The target is nucleoside 2-deoxyribosyltransferase from the Rhizobium/Agrobacterium group.

Target sequence: MDINEAAKDNFQDETEQPLIFVGGPIQHAIVGSGMVERAESPIRKIHFMVQTFDFPFVSAHVAEAFGEMTNSFSPDEVTHRDYNWMRQCNLFMAVLPSDEDGRLIRTDGTHIELGWAAALGKPIIILAHSDAHSQLSHLVKGLSTVANCAIVPLERVVERSEILRQAIVDRLGAGGFAKREELIEN

Starting minibinder sequence: MFYAIYFLLNFNIDDDEMLDFLESMLKDAKESGDPNPERAERIMRLMEKVKERMERSSDDDDR

In silico complex, binder last:
Amino acid sequence: MDINEAAKDNFQDETEQPLIFVGGPIQHAIVGSGMVERAESPIRKIHFMVQTFDFPFVSAHVAEAFGEMTNSFSPDEVTHRDYNWMRQCNLFMAVLPSDEDGRLIRTDGTHIELGWAAALGKPIIILAHSDAHSQLSHLVKGLSTVANCAIVPLERVVERSEILRQAIVDRLGAGGFAKREELIEN
Amino acid sequence: MFYAIYFLLNFNIDDDEMLDFLESMLKDAKESGDPNPERAERIMRLMEKVKERMERSSDDDDR
């Protein structure tokens, strides 16, 4: 009786798929007809790349498309949803695009999520345009000193998706600082 | 996941830009450090859907 339960309990899951939480500014900016394609288009392309690489993922952009109703979600619902996604994910990917003047698009929520990811020990990829790097806050630029984090040029990923695929693999494989595998038996 | 494809196809993006992007992705899939023929095939199928969408308005000049 005992051995059957032990064997089944140790049968974790032979097909675990790393879950990616893709963050970034949600649309919004429906500001007349001046929506900056430079910001919106990369977010869509990153979602497509993650799908094409066969990673399961969650994102507010996907959830919002399902809730096309006018008053979609309250702040409490969004916070609860995103925090649950953060706890569940194996990697957080923050897409931080710039407008045509090279200015970083404001997204306070994504920065809160970066803090959650770092504190929870999740691997992090930050995608930002190279010419906006100086606009990232000190805590974003220095995140790699306290977290498994890489900042990757967004414009290069858009032009060459293999860069993103490799960055994902590197972050998940470089999780040698991930704590889960070092002390399981004892 | 279908949802990422859904966003890509339903966003108001120029179809020529979409094809250029997909061609770049196809090249990357073929030259990947971890090649996957199914990935390349999915990209090609999406390229065909974009081409069909571009041809919708000229559907009747088949003959």

All structures and outcomes here are computed rather than measured, with each effect judged by comparing predicted interfaces.

## Mutant 1: Y3->W/R39->L

In the starting binder, loop residue Y3 grazes target V62, and R39 in helix 2 rests against target T52. The pair of swaps is predicted to be unfavorable for binding, so the starting sequence remains the working design.

W3 finds no stable partner, while L39 contacts target T52 and F53. The binder shifts, gaining some packing but losing the salt bridge from its E17 to target K45 and the contact from its F11 to target R44. These losses may outweigh the gains.

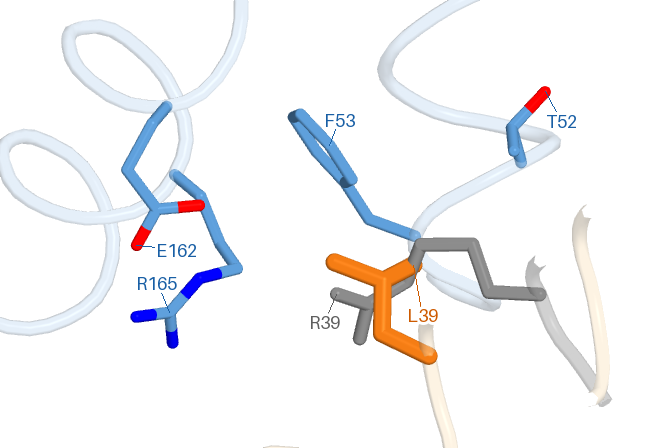
Binder R39->L is shown beside target T52 and F53, with the old side chain gray, the new one orange and target residues blue. Only one of the repeated predictions is pictured each time, with dashes for its possible hydrogen bonds; the text follows the consensus of the predictions, so the two can differ.

## Mutant 2: Y3->W/A40->I

Let's talk about Y3->W/A40->I. Binder Y3 lightly touches target V62, and A40 in helix 2 has no lasting target contact. The combination badly hurts predicted binding and is dropped.

No reliable bound arrangement emerges, so new contacts cannot be assigned. Both swaps add bulk, which might disturb the binder's own packing, but the original contacts do not explain so large a loss.

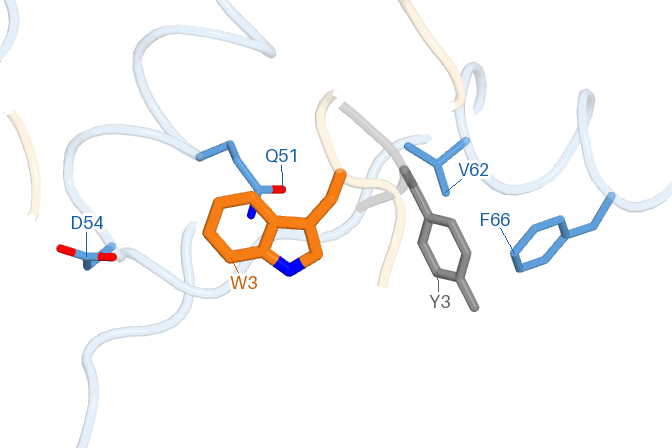
Binder Y3->W is overlaid on the earlier pose, with target Q51, D54, V62 and F66.

## Mutant 3: I13->L/R42->Y

Binder loop residue I13 brushes target S41 and K45. In helix 2, R42 forms a hydrogen bond to the backbone of target T52 and a salt bridge with target D54. The predicted affinity of this mutant comes out far behind that of the working design, which stays unchanged.

The mutant cannot be placed on the target with confidence. Tyrosine lacks the positive charge needed for the salt bridge, a plausible cause, although I13->L may contribute.

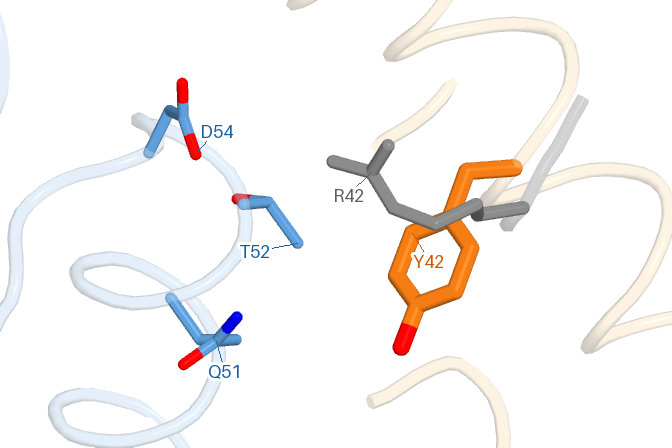
Binder R42->Y is shown with target Q51, T52 and D54.

## Mutant 4: F21->L/R39->L

Binder F21 in helix 1 lies against target K45, F48 and M49, while binder R39 contacts target T52. F21->L/R39->L strengthens predicted binding, and this mutant becomes the working design.

L21 keeps target K45 and F48 but gives up M49, and L39 meets target F53. The binder shifts so that its F11 gains packing against target H47, F48 and Q51. Binder E17 also escapes the like charge of target E37, though hydrogen bonds to target E159 and R165 are lost. The smaller residue at position 21 may let the binder settle differently around target F48. Neither swap is tested alone, however, and mutant 1 shows that R39->L does not guarantee a gain.

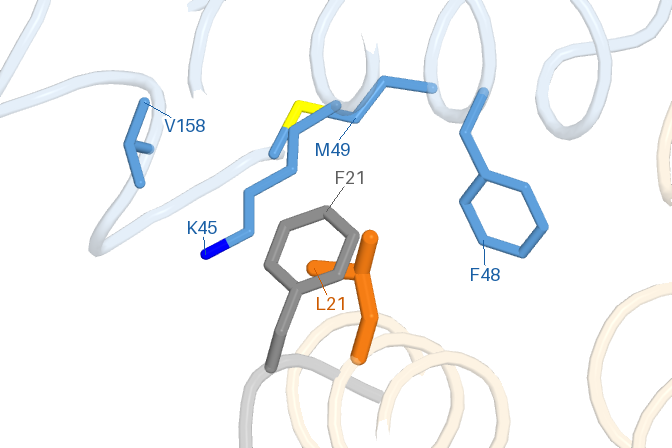
Binder F21->L is shown with target K45, F48, M49 and V158.

## Mutant 5: F11->M/D28->E/A29->L/R42->W

Binder loop residue F11 now sits among target H47, F48, Q51, F57 and F66. In helix 1, D28 contacts target R160 and hydrogen-bonds to S161, while A29 grazes target E162. Binder R42 bonds to the target backbone at Q51 and T52 and pairs with D54. Upon these four swaps, the complex is predicted to form far less readily, and none is kept.

There is no dependable pose to inspect. Removing both a well-surrounded aromatic ring and a salt bridge probably costs too much, but the effects cannot be separated.

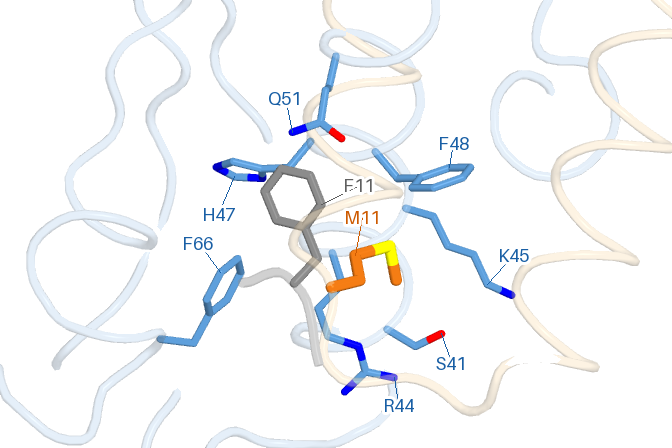
Binder F11->M is overlaid on the earlier pose, near target H47, F48, Q51 and F66.

## Mutant 6: N10->K/S24->N

Binder loop residue N10 has no stable target partner, and S24 in helix 1 only just reaches target E159. The binder bearing N10->K/S24->N underperforms the working design in the prediction and is set aside.

K10 skims target Q51 and F66, and N24 makes no lasting contact. These small changes offer no clear explanation for the decline.

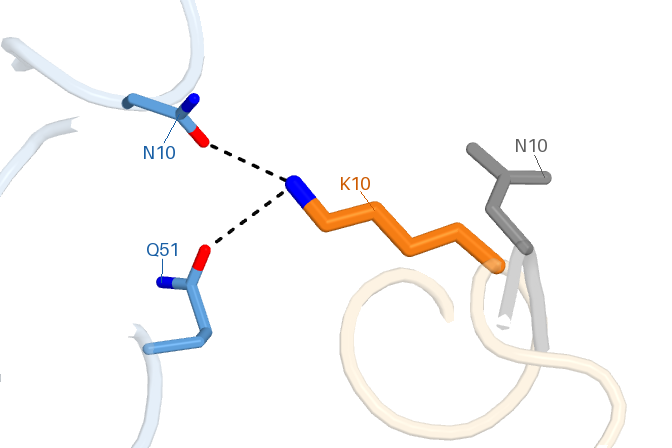
Binder N10->K is shown with the target's own N10 and Q51, with the old binder overlaid on the new pose.

## Mutant 7: F7->R/F11->Y/I13->L/M18->L

In the binder's loop, F7 brushes target Q51, F11 occupies the aromatic patch around target F48, and I13 contacts target R44 and F48. M18 in helix 1 also leans on target F48. This set of swaps is predicted to be strongly unfavorable for binding and is discarded.

R7 reaches target V62, L13 moves to target K45, and L18 stays on target F48. Y11 hydrogen-bonds to target Q51 and, through its backbone, to R44, but no longer packs against F57. Binder E17 loses its salt bridge to target K45, and binder R42 its bond to the Q51 backbone. The new loop contacts may come at the expense of more useful ones.

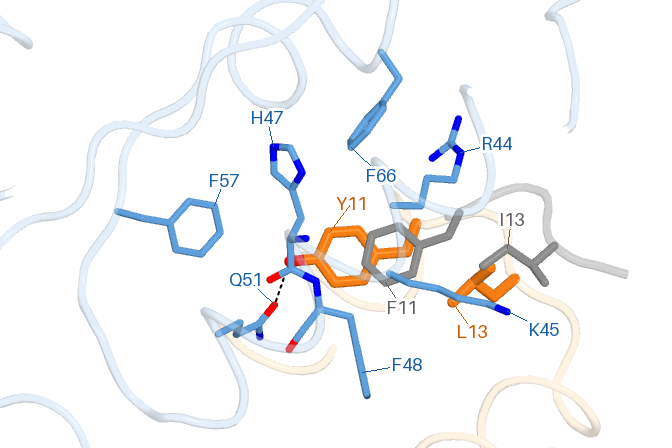
Binder F11->Y/I13->L is shown with target R44, K45, H47, F48, Q51, F57 and F66.

## Mutant 8: L8->N/S32->Q

Consider L8->N/S32->Q, which alters two binder loop positions. L8 packs against target F48, and S32 both touches and hydrogen-bonds to target E162. The pair hurts predicted binding, so the working design stands.

N8 leaves target F48 and merely grazes Q51. Q32 still touches target E162 but makes no hydrogen bond, and binder D28 loses its packing against target R160. Asparagine is probably a poor partner for an aromatic surface, and glutamine may be too long to reproduce serine's bond.

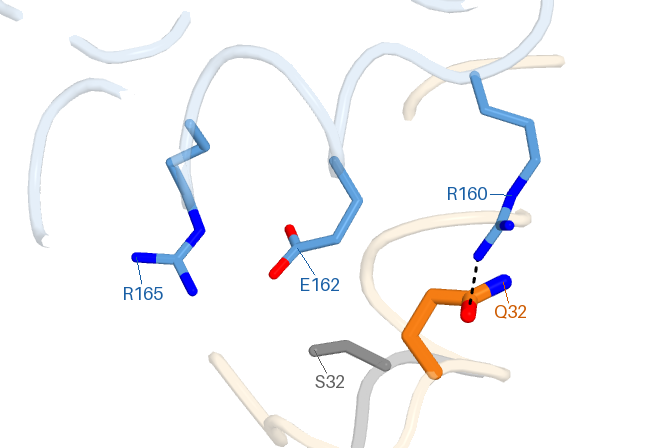
Binder S32->Q is shown with target R160, E162 and R165.

## Mutant 9: M18->A/D28->S

Binder M18 contacts target F48. Binder D28 lies against target R160 and hydrogen-bonds to both the backbone and side chain of S161. Set against the working design, this mutant's predicted affinity comes out about even, and the swaps are not carried forward.

A18 still reaches target F48. S28 keeps target R160 and bonds to the backbone of S161 and E162, while binder F7 gains contact with target T52. The smaller side chains appear able to do much the same jobs.

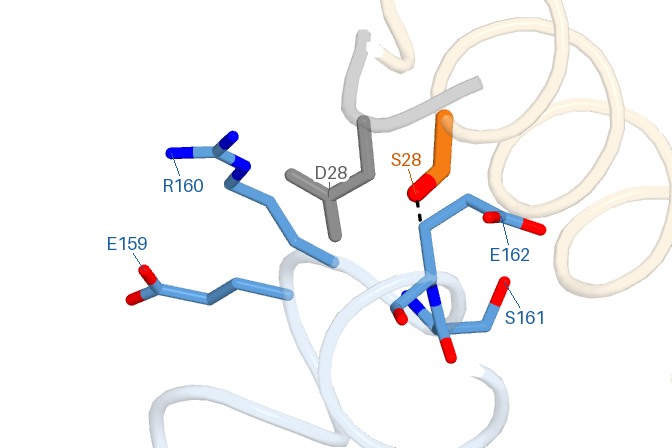
Binder D28->S is shown with target E159, R160, S161 and E162.

## Mutant 10: N12->G/M18->L/N36->D/D60->E

In the binder's loops, N12 rests on target R44 and N36 brushes target R165. M18 contacts target F48, while D60 in helix 2 has no steady partner on the target. Together the swaps strengthen predicted binding, and all four enter the working design.

G12 only grazes target R44, L18 retains target F48, and D36 and E60 make no stable target contact. Binder F11 adds target V62 and binder L39 adds target T52. In exchange, binder I13 leaves target F48, and hydrogen bonds to the target's S161 side chain and Q51 backbone disappear. Glycine's flexibility may help seat the neighboring F11, but no single swap can be credited.

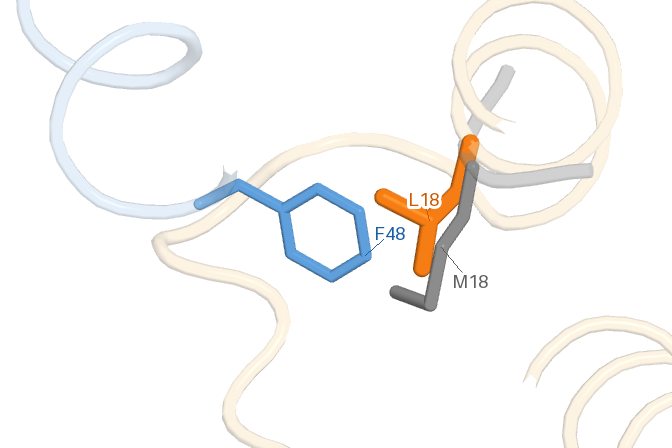
Binder M18->L is shown with target F48.

## Mutant 11: L9->M/E17->Q/D34->N/I43->V

The backbone of binder loop residue L9 hydrogen-bonds to target Q51, and E17 in helix 1 forms a salt bridge with target K45. Loop residue D34 and helix 2 residue I43 lightly touch target R165 and T52, respectively. With these swaps, the complex is expected to form much less readily, so the working design is retained.

The prediction settles on no trustworthy pose. Neutralizing E17 removes the charge that complements target K45, a reasonable suspect, though the other swaps may also matter.

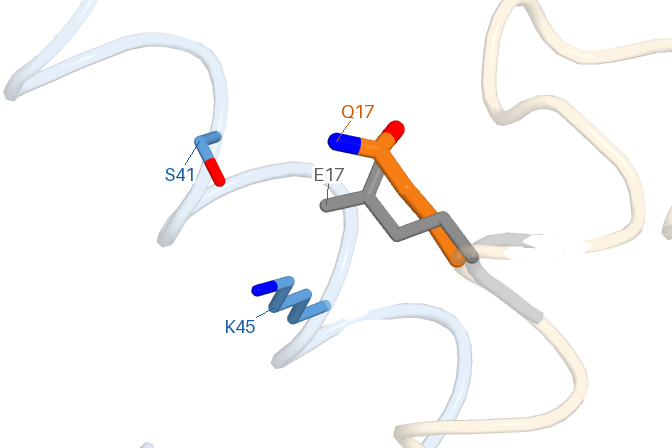
Binder E17->Q is overlaid on the earlier pose, beside target S41 and K45.

## Mutant 12: G12->Y/L18->Y/D28->E/S32->Y

Binder G12 skims target R44, L18 contacts target F48, D28 engages target R160 and S161, and S32 bonds to target E162. The binder bearing these four larger residues is predicted to fall far short of the working design and is not kept.

New contacts are plentiful. Y12 meets target A65 and F66, Y18 hydrogen-bonds to target Q51 and T52, and E28 forms a salt bridge with target R160, which Y32 also touches. However, the binder shifts: its L9 moves onto target H47, Q51 and F57, while its F11 loses target H47 and F48 and the backbone bond to R44. The added bulk probably displaces F11, at a cost the new bonds do not repay.

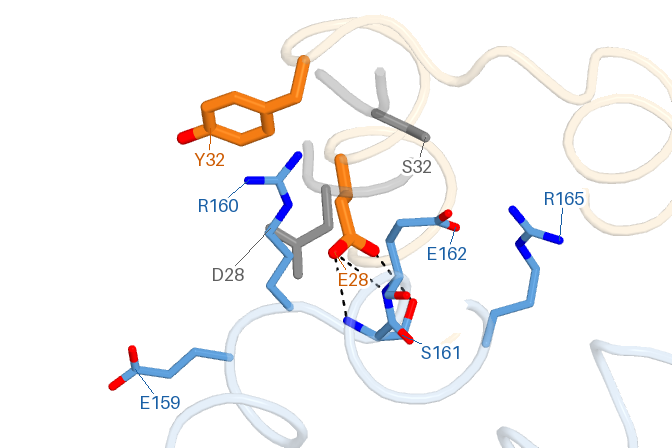
Binder D28->E/S32->Y is shown with target R160, S161, E162 and R165.

## Mutant 13: F2->M/L8->H/L9->N/D28->Y

In the binder's first loop, F2 has no lasting target contact, L8 lies on target F48, and the L9 backbone bonds to target Q51. Binder D28 meets target R160 and the S161 backbone. The combination is highly unfavorable for predicted binding and is rejected.

Its placement on the target is too uncertain to read contacts from. Polar replacements for the leucines may suit the aromatic patch poorly, and tyrosine may not fit where aspartate approaches the target backbone.

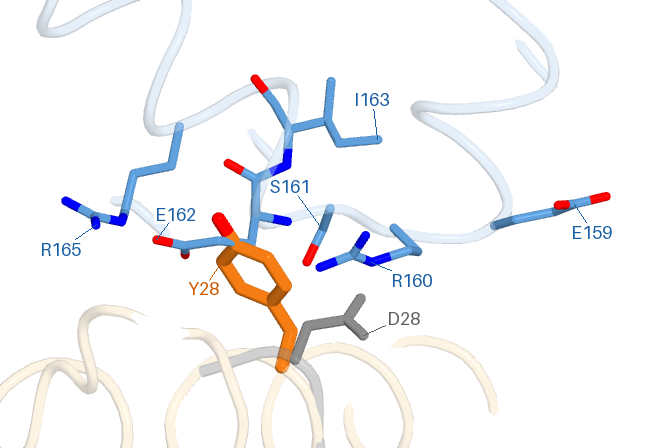
Binder D28->Y is overlaid on the earlier pose, near target R160, S161 and E162.

## Mutant 14: Y3->W/L8->V

Now take Y3->W/L8->V. In the working design, Y3 brushes target E14 and P56, and L8 packs against target F48. The pair leaves predicted binding essentially unchanged and is not adopted.

W3 has no stable partner, and V8 retains a light touch on target F48 and Q51. A smaller hydrophobic residue may suffice at position 8. The result also cautions against blaming Y3->W alone for mutants 1 and 2.

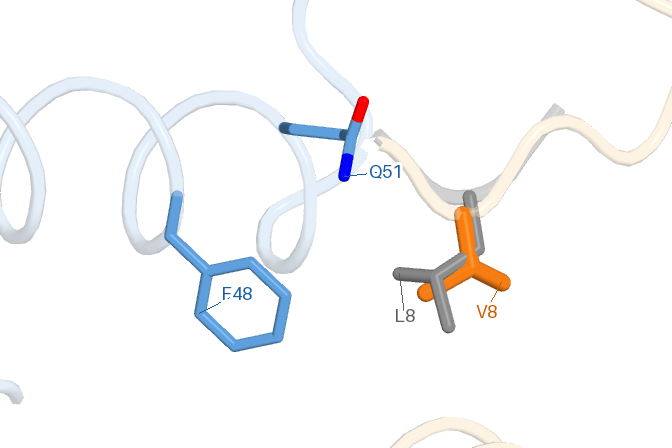
Binder L8->V is shown with target F48 and Q51.

## Mutant 15: F2->N/R42->K

Binder F2 makes no steady target contact. Binder R42 bonds to the backbone of target T52 and both packs against and pairs with target D54. The mutant's predicted affinity comes out behind that of the working design, and neither swap is kept.

N2 remains unengaged. K42 preserves the hydrogen bond and salt bridge but loses the packing against target D54. Despite gains at binder I13 and D28, binder L9 and S32 lose their hydrogen bonds to the target, and F11 loses target V62. Arginine's broad, flat end may position the binder in a way that charge alone cannot, although F2->N could contribute.

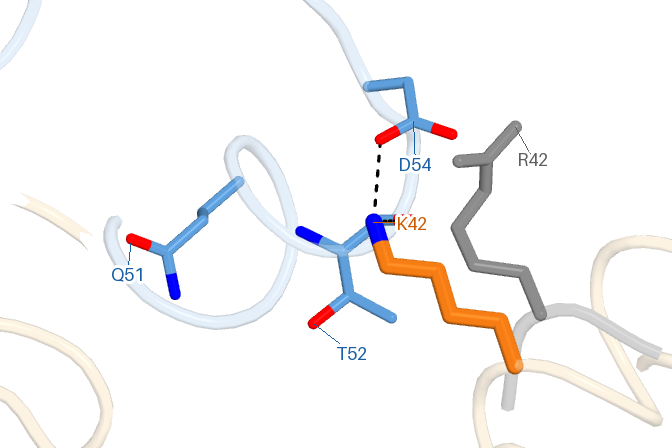
Binder R42->K is shown with target Q51, T52 and D54.

## What the target wants from a binder

The best design is mutant 10, which carries N12->G/M18->L/F21->L/N36->D/R39->L/D60->E relative to the start. It is predicted to bind far better than the starting binder, with a confidently modelled interface.

Final sequence: MFYAIYFLLNFGIDDDELLDLLESMLKDAKESGDPDPELAERIMRLMEKVKERMERSSDEDDR

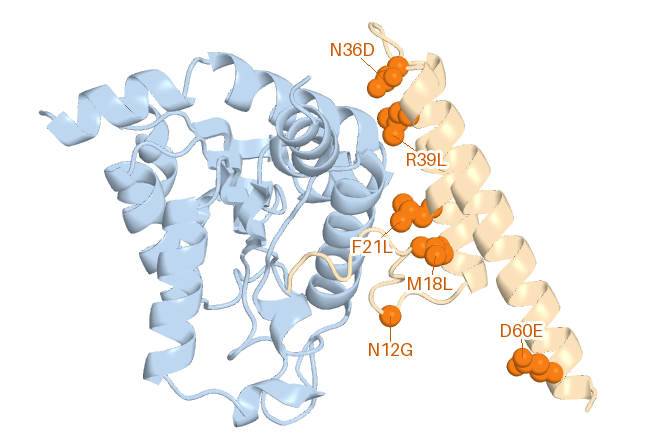
The final complex is shown with the target pale blue, the binder pale orange and side chains that differ from the start as orange spheres.

The predictions favor a hydrophobic center built around target F48. Binder F11 fills the adjoining patch lined by target H47, F57, V62 and F66, while binder L8, L18, L21, L22 and M25 gather around F48 itself. Binder M25 and L39 extend this nonpolar surface over target T52 and F53. Phenylalanine is favored at position 11 and aliphatic side chains around it, with smaller ones apparently tolerated at positions 8 and 18.

Around that center, the predictions favor matched polar partners: glutamate at binder position 17 for target K45, arginine at 42 for target D54 and the T52 backbone, aspartate or serine at 28 for the backbone of target S161, and serine at 32 for target E162.

They disfavor combinations that replace F11, remove either salt bridge, put a polar residue at position 8, or enlarge positions 28 and 32. Because every mutant combines swaps, these preferences remain inferences. Extra contacts appear to be of little use when they come at the cost of F11's seat on the target.